How single replacements and small sets of them changed a nanobody's modelled grip on a bacterial regulatory protein

The target is a regulatory protein from Actinomycetota, and the chain shown may be only one domain of it. The binder is a nanobody of 126 residues, a single antibody domain that usually meets its target through three variable loops, CDR1, CDR2 and CDR3, carried on a conserved framework. Numbers count straight along each chain as shown, not by an antibody scheme.

Target sequence: MVEADVHKVRTFIRKEAVVRLPINTQNMQFIVATLPEAVIDFESKQPRIDSDGQPISAVGLIALGADGAEILSVKVAGQPKGLTQGSLVKVTGLLATTWQMGDRHGVSFRAEGIEPLNPPRTASAA

Starting nanobody sequence: QVQLVESGGGLVQPGGSLRLSCAASGSIPIINVRGWYRQAPGKQRELVAHILTNGLTIYADSVKGRFTISRDNAKNTVYLQMNSLKPEDTAVYYCNEYGVRFRGGVISLADSTDSWGQGTQVTVSS

Structure prediction before any mutation:
Amino acid sequence: MVEADVHKVRTFIRKEAVVRLPINTQNMQFIVATLPEAVIDFESKQPRIDSDGQPISAVGLIALGADGAEILSVKVAGQPKGLTQGSLVKVTGLLATTWQMGDRHGVSFRAEGIEPLNPPRTASAA
Amino acid sequence: QVQLVESGGGLVQPGGSLRLSCAASGSIPIINVRGWYRQAPGKQRELVAHILTNGLTIYADSVKGRFTISRDNAKNTVYLQMNSLKPEDTAVYYCNEYGVRFRGGVISLADSTDSWGQGTQVTVSS
């Protein structure tokens, strides 16, 4: 096996640590922190494409739960429309995936959908 | 770092009103969620209300119509007006600020803050 295909080597070494964890969002609310942006592969400078040929967008979301808030970068196929910074969204099919790459590890987030919600009318009193 | 100072708690009869204040100081992120959580004895901490930078408000169902969250940006202060108080509203009320700061390019979520006040006791009792 030669070094000419770094992606093959990295994939082969790192597959074993992937755990997929569906997230229960029934008691969570999500707020747009950053607008959808196409995920660009750094080396090729081309949009990243999922296995179905759709471009991938990343959306920064503040997740509000019973214990507090946490910022997430959530990837979704396509480009969600109608999102505005600071607005509520509904997130469907939220999935956390653990990954390991050598001695590095982390969690990535993906959703099947991110759709706008109507804001409460009291927000306009500002 | 953001520092939060709460005030306005106390003892009140059922049906009464209180106004909580939460003054913020320090380096407040441009995108932030400010709000109130509460914790009654023997219970988990729960969301009461949030207000976003753009003025959007979010309320727990148990307080809708009775509580109003607002902000005074000049004073960096968030208020919780609590009307029609019930014994079930008895709890320690915590002010919270969760902020996200963009660093450099289009999407950077590497710098977030999560600050909590010391808590203020609200007791609703005849």
């Amino acid at each position: 096996m030669v070094e000419a295909d770094v992606h093959k080597v990295r994939t082969f070494i790192r597959k074993e640590a992937v755990v997929r964890l569906p997230i229960n969002t029934q008691n969570m609310q999500f707020i747009v922190a950053t607008l959808p942006e196409a995920v660009i592969d750094f080396e090729s400078k081309q949009p990243r494409i999922d296995s179905d040929g759709q471009p991938i967008s990343a959306v920064g979301l503040i997740a509000l739960g019973a214990d507090g808030a946490e910022i997430l970068s959530v990837k979704v196929a396509g480009q969600p429309k109608g999102l505005t910074q600071g607005s509520l969204v509904k997130v469907t099919g939220l999935l956390a995936t653990t990954w390991q790459m050598g001695d590095r590890h982390g969690v990535s987030f993906r959703a099947e959908g991110i759709e706008p919600l109507n804001p409460p009318r009291t927000a306009s009193a500002a | 770092q953001v520092q939060l100072v709460e005030s306005g708690g106390g003892l009140v009869q059922p049906g009464g009103s209180l106004r909580l204040s939460c003054a913020a100081s320090g380096s407040i992120p441009i995108i932030n969620v400010r709000g109130w959580y509460r914790q009654a004895p023997g219970k988990q901490r729960e969301l009461v209300a949030h207000i976003l930078t753009n003025g959007l408000t979010i309320y727990a169902d148990s307080v809708k119509g009775r509580f109003t969250i607002s902000r005074d940006n000049a004073k960096n202060t968030v208020y919780l007006q609590m009307n029609s108080l019930k014994p079930e509203d008895t709890a320690v009320y915590y002010c919270n600020e969760y902020g996200v700061r963009f660093r450099g390019g289009v999407i950077s979520l590497a710098d977030s803050t999560d600050s909590w006040g010391q808590g203020t006791q609200v007791t609703v009792s005849s």

The site on the target is built mostly from strands. Target residues Ile31, Ala33, Ile62, Leu64, Ile71 and Leu72 give it a greasy character, while Gln29, Thr34, Glu70 and Ser73 add polar groups. Loops at its margins contribute Glu37, the stretch Ala66-Asp67-Gly68, and Gln85, Gly86 and Leu88. A binder therefore meets hydrophobic surface, exposed backbone and some negative charge.

In the starting model, binder Tyr98 in CDR3 lay against target Ile62, Ala69, Glu70 and Ile71, and its side chain hydrogen-bonded to the backbone of Ile71. Val100 and Phe102, also in CDR3, covered Ile62, Ile71 and Thr34. From CDR1, Val33 met Ile62 and Leu64. From CDR2, Leu52, Leu56 and Ile58 reached Ile31, Leu88 and Gln29. Framework Tyr37 and Arg45 touched the Ala66-Gly68 loop.

Every structure here, and every gain, loss or null result, was calculated rather than measured at the bench. Each variant was compared with the baseline, meaning the best design up to that point.

The first variant carried V100I in CDR3. It was predicted to impair binding, so the baseline stayed as it was. Val100 had rested on target Ile62 and Ile71. The model gave no settled placement for Ile100, so its new contacts cannot be read. Isoleucine is just as greasy but larger, and the extra bulk may not have been accommodated.

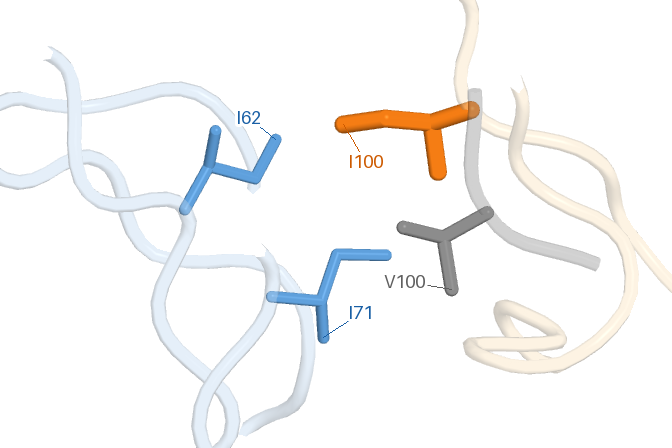
Close-up of V100I beside target residues Ile62 and Ile71, with the old side chain in gray, the new one in orange and the target in blue. The close-ups each come from a single predicted structure, whose polar contacts are dashed; the description keeps to bonds found in a majority of the models.

The next variant combined L52R in CDR2 with F102Y and L109F in CDR3. Together they were computed to be unfavorable, and the baseline was kept. Leu52 had covered target Ile31 and Phe102 had covered Thr34, while Leu109 had no lasting contact. None of the three new side chains was placed reliably. Setting a charged arginine against a greasy isoleucine is a plausible cost, but the three replacements cannot be separated.

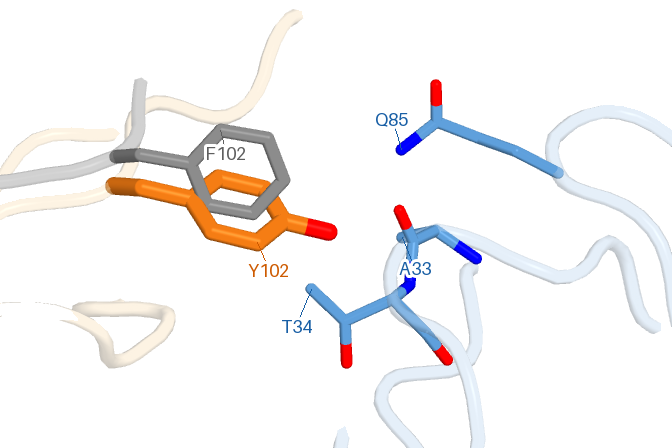
Close-up of F102Y, laid onto the earlier design's pose, near target residues Ala33, Thr34 and Gln85.

L52M was then tried alone. This replacement was predicted to diminish binding, and the baseline did not change. Leu52 sat against target Ile31, and the model could not settle where Met52 would go. Methionine is also hydrophobic, so greasiness alone was apparently not enough; its longer, more flexible chain may have suited the spot less well.

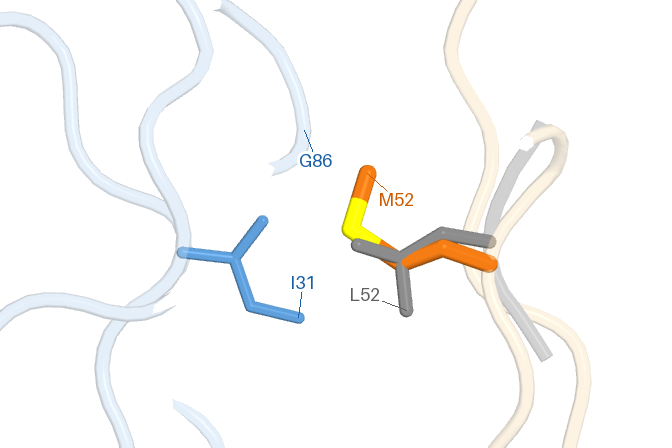
Close-up of L52M near target residues Ile31 and Gly86.

Another variant paired L52I with Y98W. The pair was computed to be unfavorable and was not carried forward. Tyr98 had contacted target Ile62, Ala69, Glu70 and Ile71, with a side-chain hydrogen bond to the Ile71 backbone. Tryptophan keeps an aromatic surface but lacks tyrosine's hydroxyl, which may have mattered. Neither new residue had a dependable placement, and the share of each is unknown.

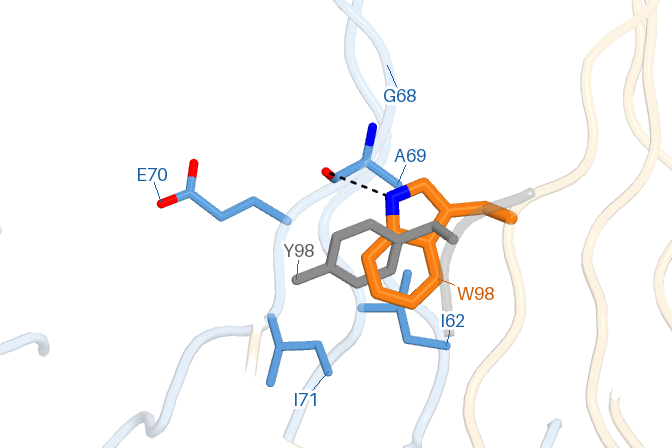
Close-up of Y98W near target residues Ile62, Gly68, Ala69, Glu70 and Ile71.

I31R in CDR1 and F102W in CDR3 were tested together. Binding was predicted to be impaired, leaving the baseline in place. Ile31 had leaned on target Gln85, and Phe102 on Thr34. The new contacts could not be resolved. Arginine brings charge and tryptophan brings bulk, and either could have disturbed the fit.

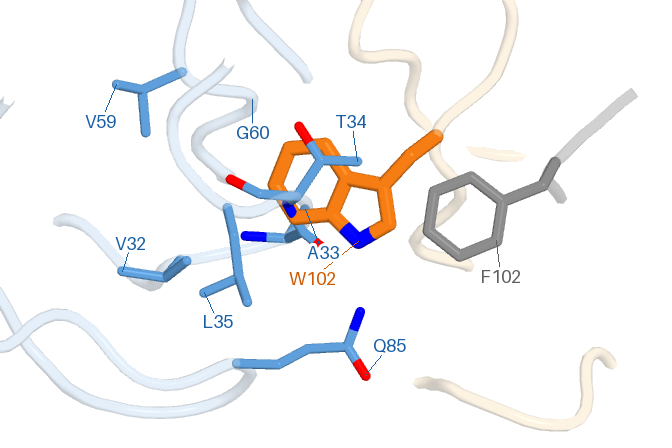
Close-up of F102W, laid onto the earlier design's pose, near target residues including Ala33, Thr34, Gly60 and Gln85.

The following variant held L56V and I58S in CDR2 and V106K in CDR3. This set was predicted to diminish binding, so the baseline stood. Leu56 had covered target Leu88 and Pro120, and Ile58 had covered Gln29; Val106 had made no steady contact. The first two replacements shorten greasy side chains, and serine is polar as well, so lost hydrophobic cover is a reasonable inference, though the modelled positions were too uncertain to confirm it.

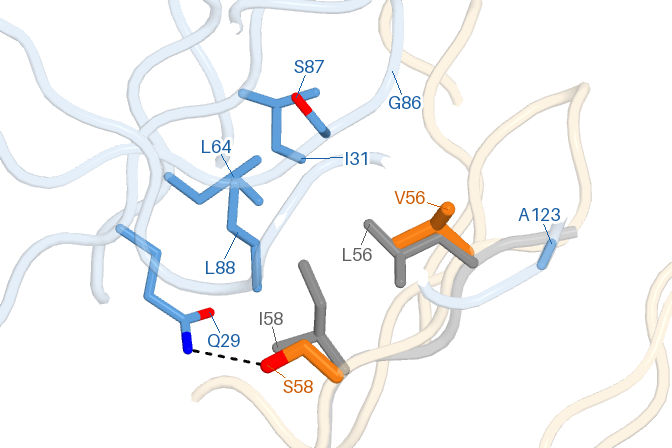
Close-up of L56V and I58S near target residues including Gln29, Ile31, Leu64 and Leu88.

I31N, Y98F and I107L came next as a group. The group was computed to be unfavorable, and the baseline was retained. Ile31 had met target Gln85, Tyr98 had held its hydrogen bond to the Ile71 backbone, and Ile107 had only grazed Ala58. Phenylalanine lacks the hydroxyl needed for that side-chain bond, a likely contributor, but the group gives no way to isolate it, and no new contact was clear.

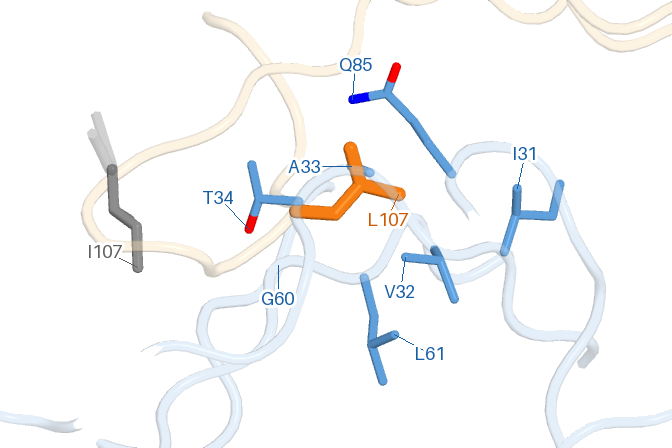
Close-up of I107L, laid onto the earlier design's pose, near target residues including Ile31, Ala33, Thr34 and Gln85.

V33L in CDR1 was tested alone. It was predicted to improve binding and became the new baseline. Val33 had contacted target Ile62 and Leu64; Leu33 contacted Ile31 and Leu64. Elsewhere, Tyr37 gained a side-chain hydrogen bond to the Gly68 backbone, while framework Leu47 and CDR2 Ile58 both reached Leu64. The larger hydrophobic side chain probably suited this greasy patch.

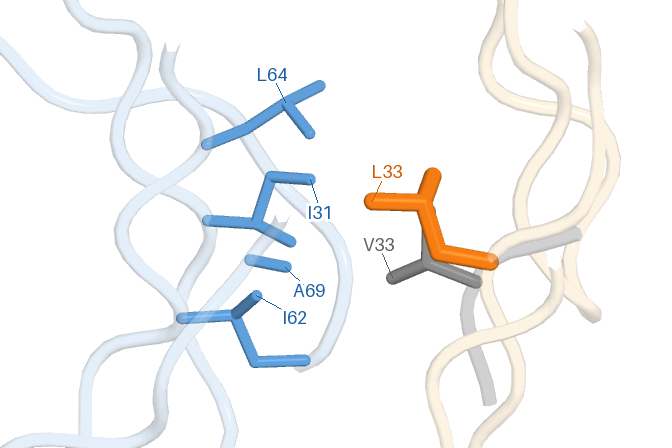
Close-up of V33L near target residues Ile31, Ile62, Leu64 and Ala69.

On that baseline, L56N was tried in CDR2. The replacement was predicted to impair binding and was dropped. Leu56 had rested against target Leu88, whereas Asn56 held no lasting contact. The hydrogen bond from Tyr37 to the Gly68 backbone also vanished. A polar amide is likely a poor partner for a leucine.

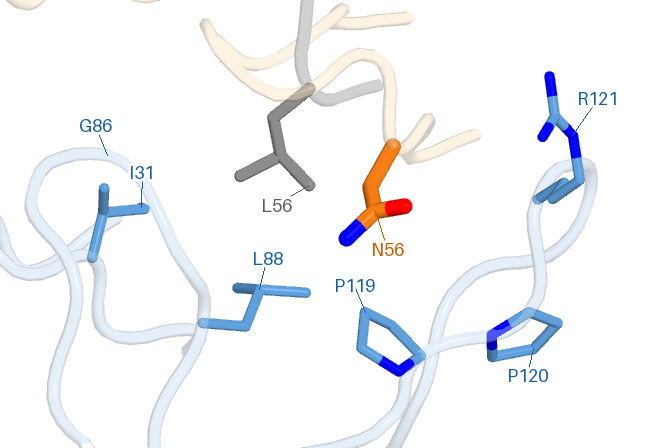
Close-up of L56N near target residues including Ile31, Gly86, Leu88 and Pro120.

A further variant joined L33A in CDR1, L52I in CDR2 and S112D in CDR3. It was computed to be strongly unfavorable, and the baseline held. Leu33 had covered target Ile31 and Leu64, Leu52 had met Gly86, and Ser112 had made slight contact with Ile71. Alanine leaves much less hydrophobic surface, which may account for part of the loss. The new arrangement was unclear, and the three effects remain tangled.

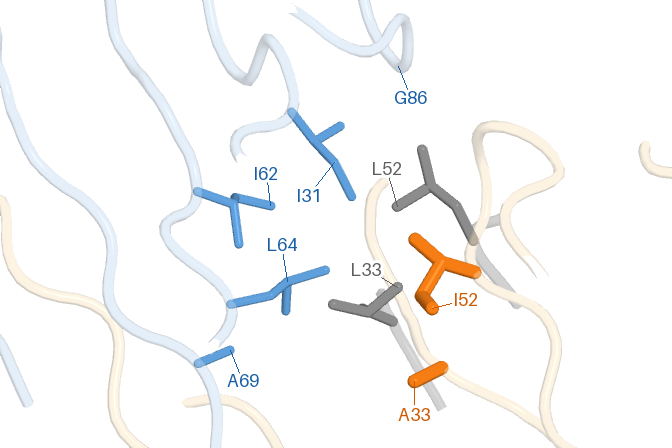
Close-up of L33A and L52I near target residues Ile31, Ile62, Leu64, Ala69 and Gly86.

G99R placed an arginine in CDR3. It was predicted to boost binding and was carried forward as the baseline. Neither Gly99 nor Arg99 had a steady contact with the target. The one visible gain was nearby, where Phe102 now also reached target Ile71. The contacts do not show how the arginine brought this about.

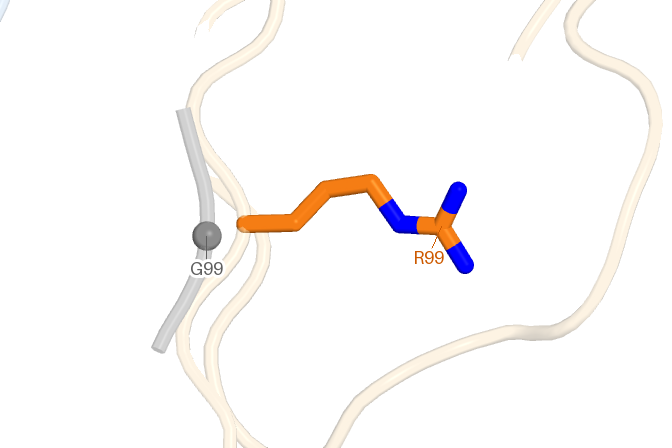
Close-up of G99R, with no target residue close enough to be drawn.

The variant after that combined I31H in CDR1 with H50F and I58W in CDR2. Binding was predicted to be greatly diminished, so the baseline was unchanged. Ile31 had touched target Ala33 and Gln85, His50 had touched Leu64, and Ile58 had spanned Gln29, Ile31 and Leu64. Two of the replacements add large aromatic rings, which may have crowded the surface, but the model offered no firm pose to check this.

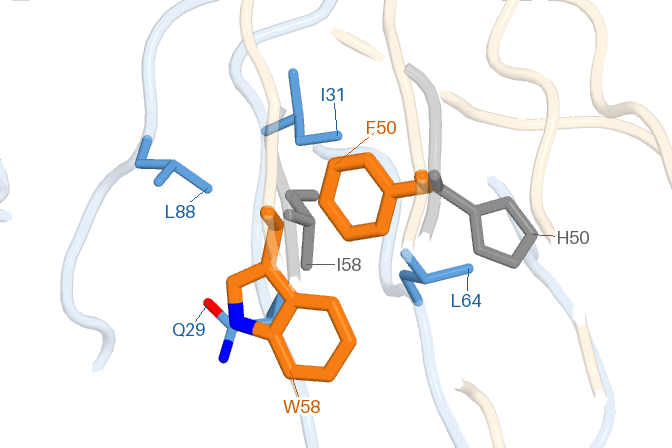
Close-up of H50F and I58W, laid onto the earlier design's pose, near target residues Gln29, Ile31, Leu64 and Leu88.

H50L and F102L were then made together. This pair was computed to be highly unfavorable, and neither was kept. His50 had rested on target Leu64, and Phe102 on Ala33, Thr34 and Ile71. Leucine is greasy but not aromatic, so loss of the phenylalanine ring may have hurt. The blame could equally lie at position 50, and the new side chains were not confidently placed.

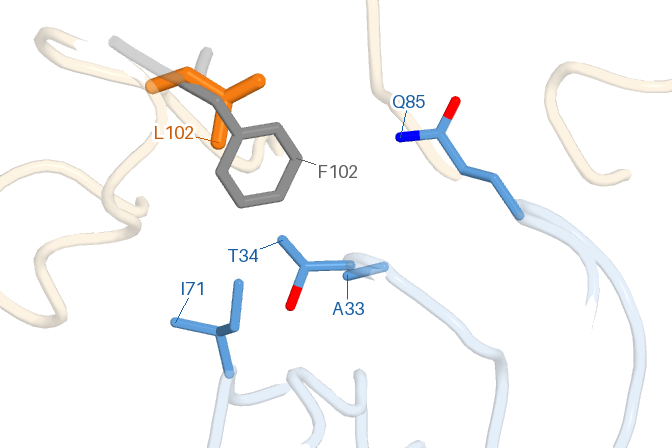
Close-up of F102L, laid onto the earlier design's pose, near target residues Ala33, Thr34, Ile71 and Gln85.

T53N in CDR2 was paired with I107V in CDR3. The pair was predicted to improve binding and set the new baseline. Residue 53 made no steady contact before or after. Ile107 had met target Gly60, Ile71 and Ser73; Val107 met Thr34, Ile71 and Ser73, and Ile31 gained contact with Ile62. The smaller valine kept a hydrophobic surface at this spot, which may have helped, but the pair does not say which replacement mattered.

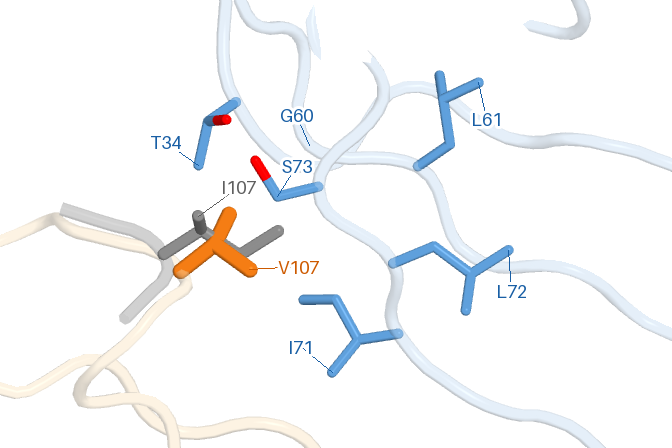
Close-up of I107V near target residues including Thr34, Gly60, Ile71 and Ser73.

T57Y in CDR2 was tested on its own. It was predicted to impair binding severely, and the baseline stayed. Neither threonine nor tyrosine had a lasting contact with the target, so the contacts do not explain the size of the drop.

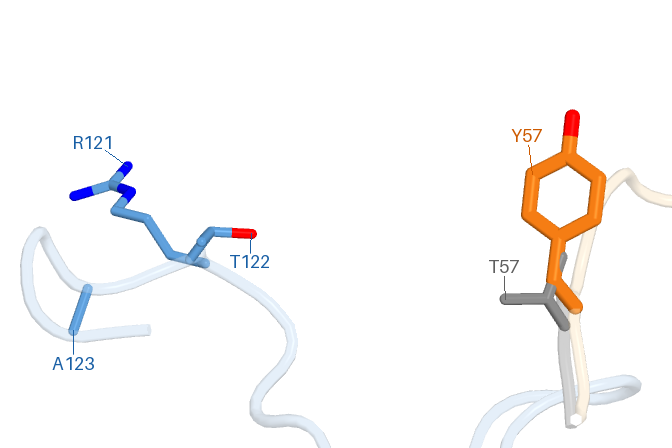
Close-up of T57Y near target residues Arg121, Thr122 and Ala123.

Position 57 was changed again, as T57P alongside N54R. The variant was computed to be strongly unfavorable and was set aside. The side chain of Asn54 had hydrogen-bonded to the backbone of target Gly86, while Thr57 had no steady contact. Replacing the compact amide with a long, charged arginine may have cost that bond, though Arg54 was not clearly placed and proline's part is unknown.

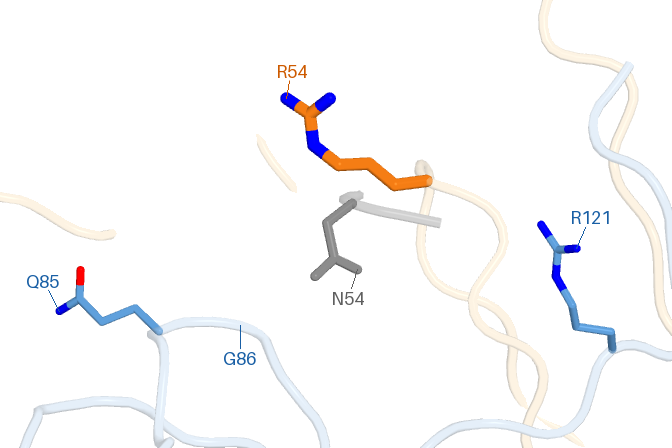
Close-up of N54R near target residues Gln85, Gly86 and Arg121.

L33F, Y98K and V107K were brought in together. Their combined effect was predicted to diminish binding greatly, so the baseline remained. Leu33 had covered target Ile31 and Leu64, Tyr98 had combined broad contact with its bond to the Ile71 backbone, and Val107 had met Thr34, Ile71 and Ser73. Two lysines put charge where the binder had offered aromatic and hydrophobic surface, a likely cost, but no single replacement can be held responsible.

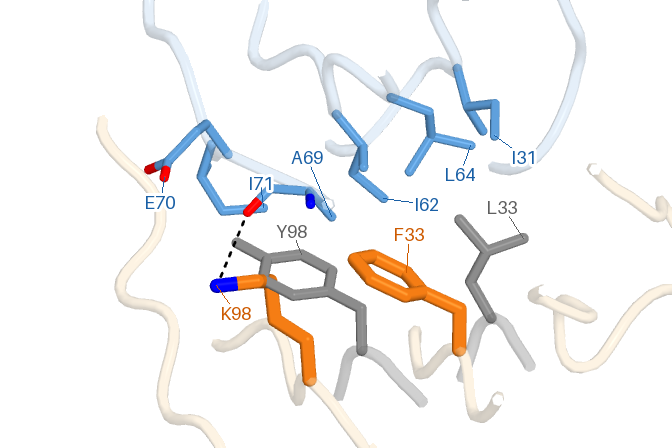
Close-up of L33F and Y98K near target residues including Ile31, Ile62, Leu64, Glu70 and Ile71.

The last variant carried I30D in CDR1 with G105S and D114N in CDR3. The set was computed to be favorable and was adopted. Residue 30 touched nothing steadily in either form, and residue 105 made only marginal contact, first with target Thr34 and then with Glu37. Asp114 had lightly touched Asp67, Gly68 and Ala69; Asn114 rested on Gly68, and its side chain hydrogen-bonded to the Ala69 backbone. Framework Trp116 also gained contact with Asp67 and Gly68. Removing a negative charge near target Asp67 may have helped, although the three replacements were not tested apart.

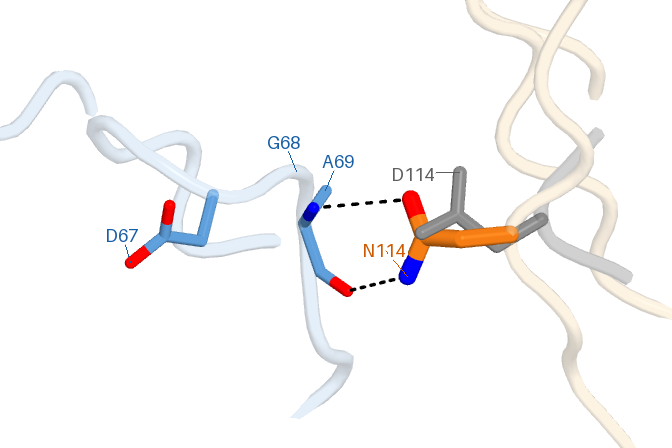
Close-up of D114N near target residues Asp67, Gly68 and Ala69.

This last variant was the overall best, predicted to bind far better than the starting nanobody. It carries I30D, V33L, T53N, G99R, G105S, I107V and D114N.

Final nanobody sequence: QVQLVESGGGLVQPGGSLRLSCAASGSIPDINLRGWYRQAPGKQRELVAHILNNGLTIYADSVKGRFTISRDNAKNTVYLQMNSLKPEDTAVYYCNEYRVRFRGSVVSLADSTNSWGQGTQVTVSS

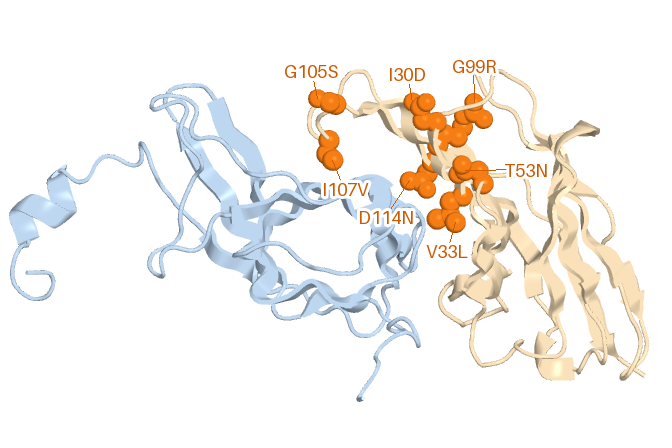
The whole final complex, with the target in pale blue, the binder in pale orange and the side chains that differ from the start as orange spheres.

For this target, the predictions favor a binder with a hydrophobic center and a few well-placed polar groups. At position 33, leucine was favored over valine when tested alone, and the variants with alanine or phenylalanine there, each in company, fared much worse. Leucine at 52 and 56 seems worth keeping: L52M and L56N each lost ground alone. Isoleucine at 58 met target Gln29, Ile31 and Leu88 in the final model, and the sets that put serine or tryptophan there did poorly.

In CDR3, Tyr98 looks central, offering an aromatic face and a side-chain hydrogen bond to the Ile71 backbone. Tryptophan, phenylalanine and lysine all appeared there in losing variants, though never alone. Phe102 was likewise never improved upon, with the same caution. Position 100 favored valine over isoleucine, and 107 appears to suit a modest hydrophobic residue such as valine.

Polar side chains seem most useful where they can reach target backbone: Tyr37 at Gly65 and Gly68, Asn54 at Gly86, and Asn114 at Ala69. The predictions advise against putting charge or polarity over the greasy strands, and against assuming that a bulkier side chain fills space better. They also counsel care at positions without contacts: G99R helped and T57Y hurt badly, and neither result could be read from the interface alone.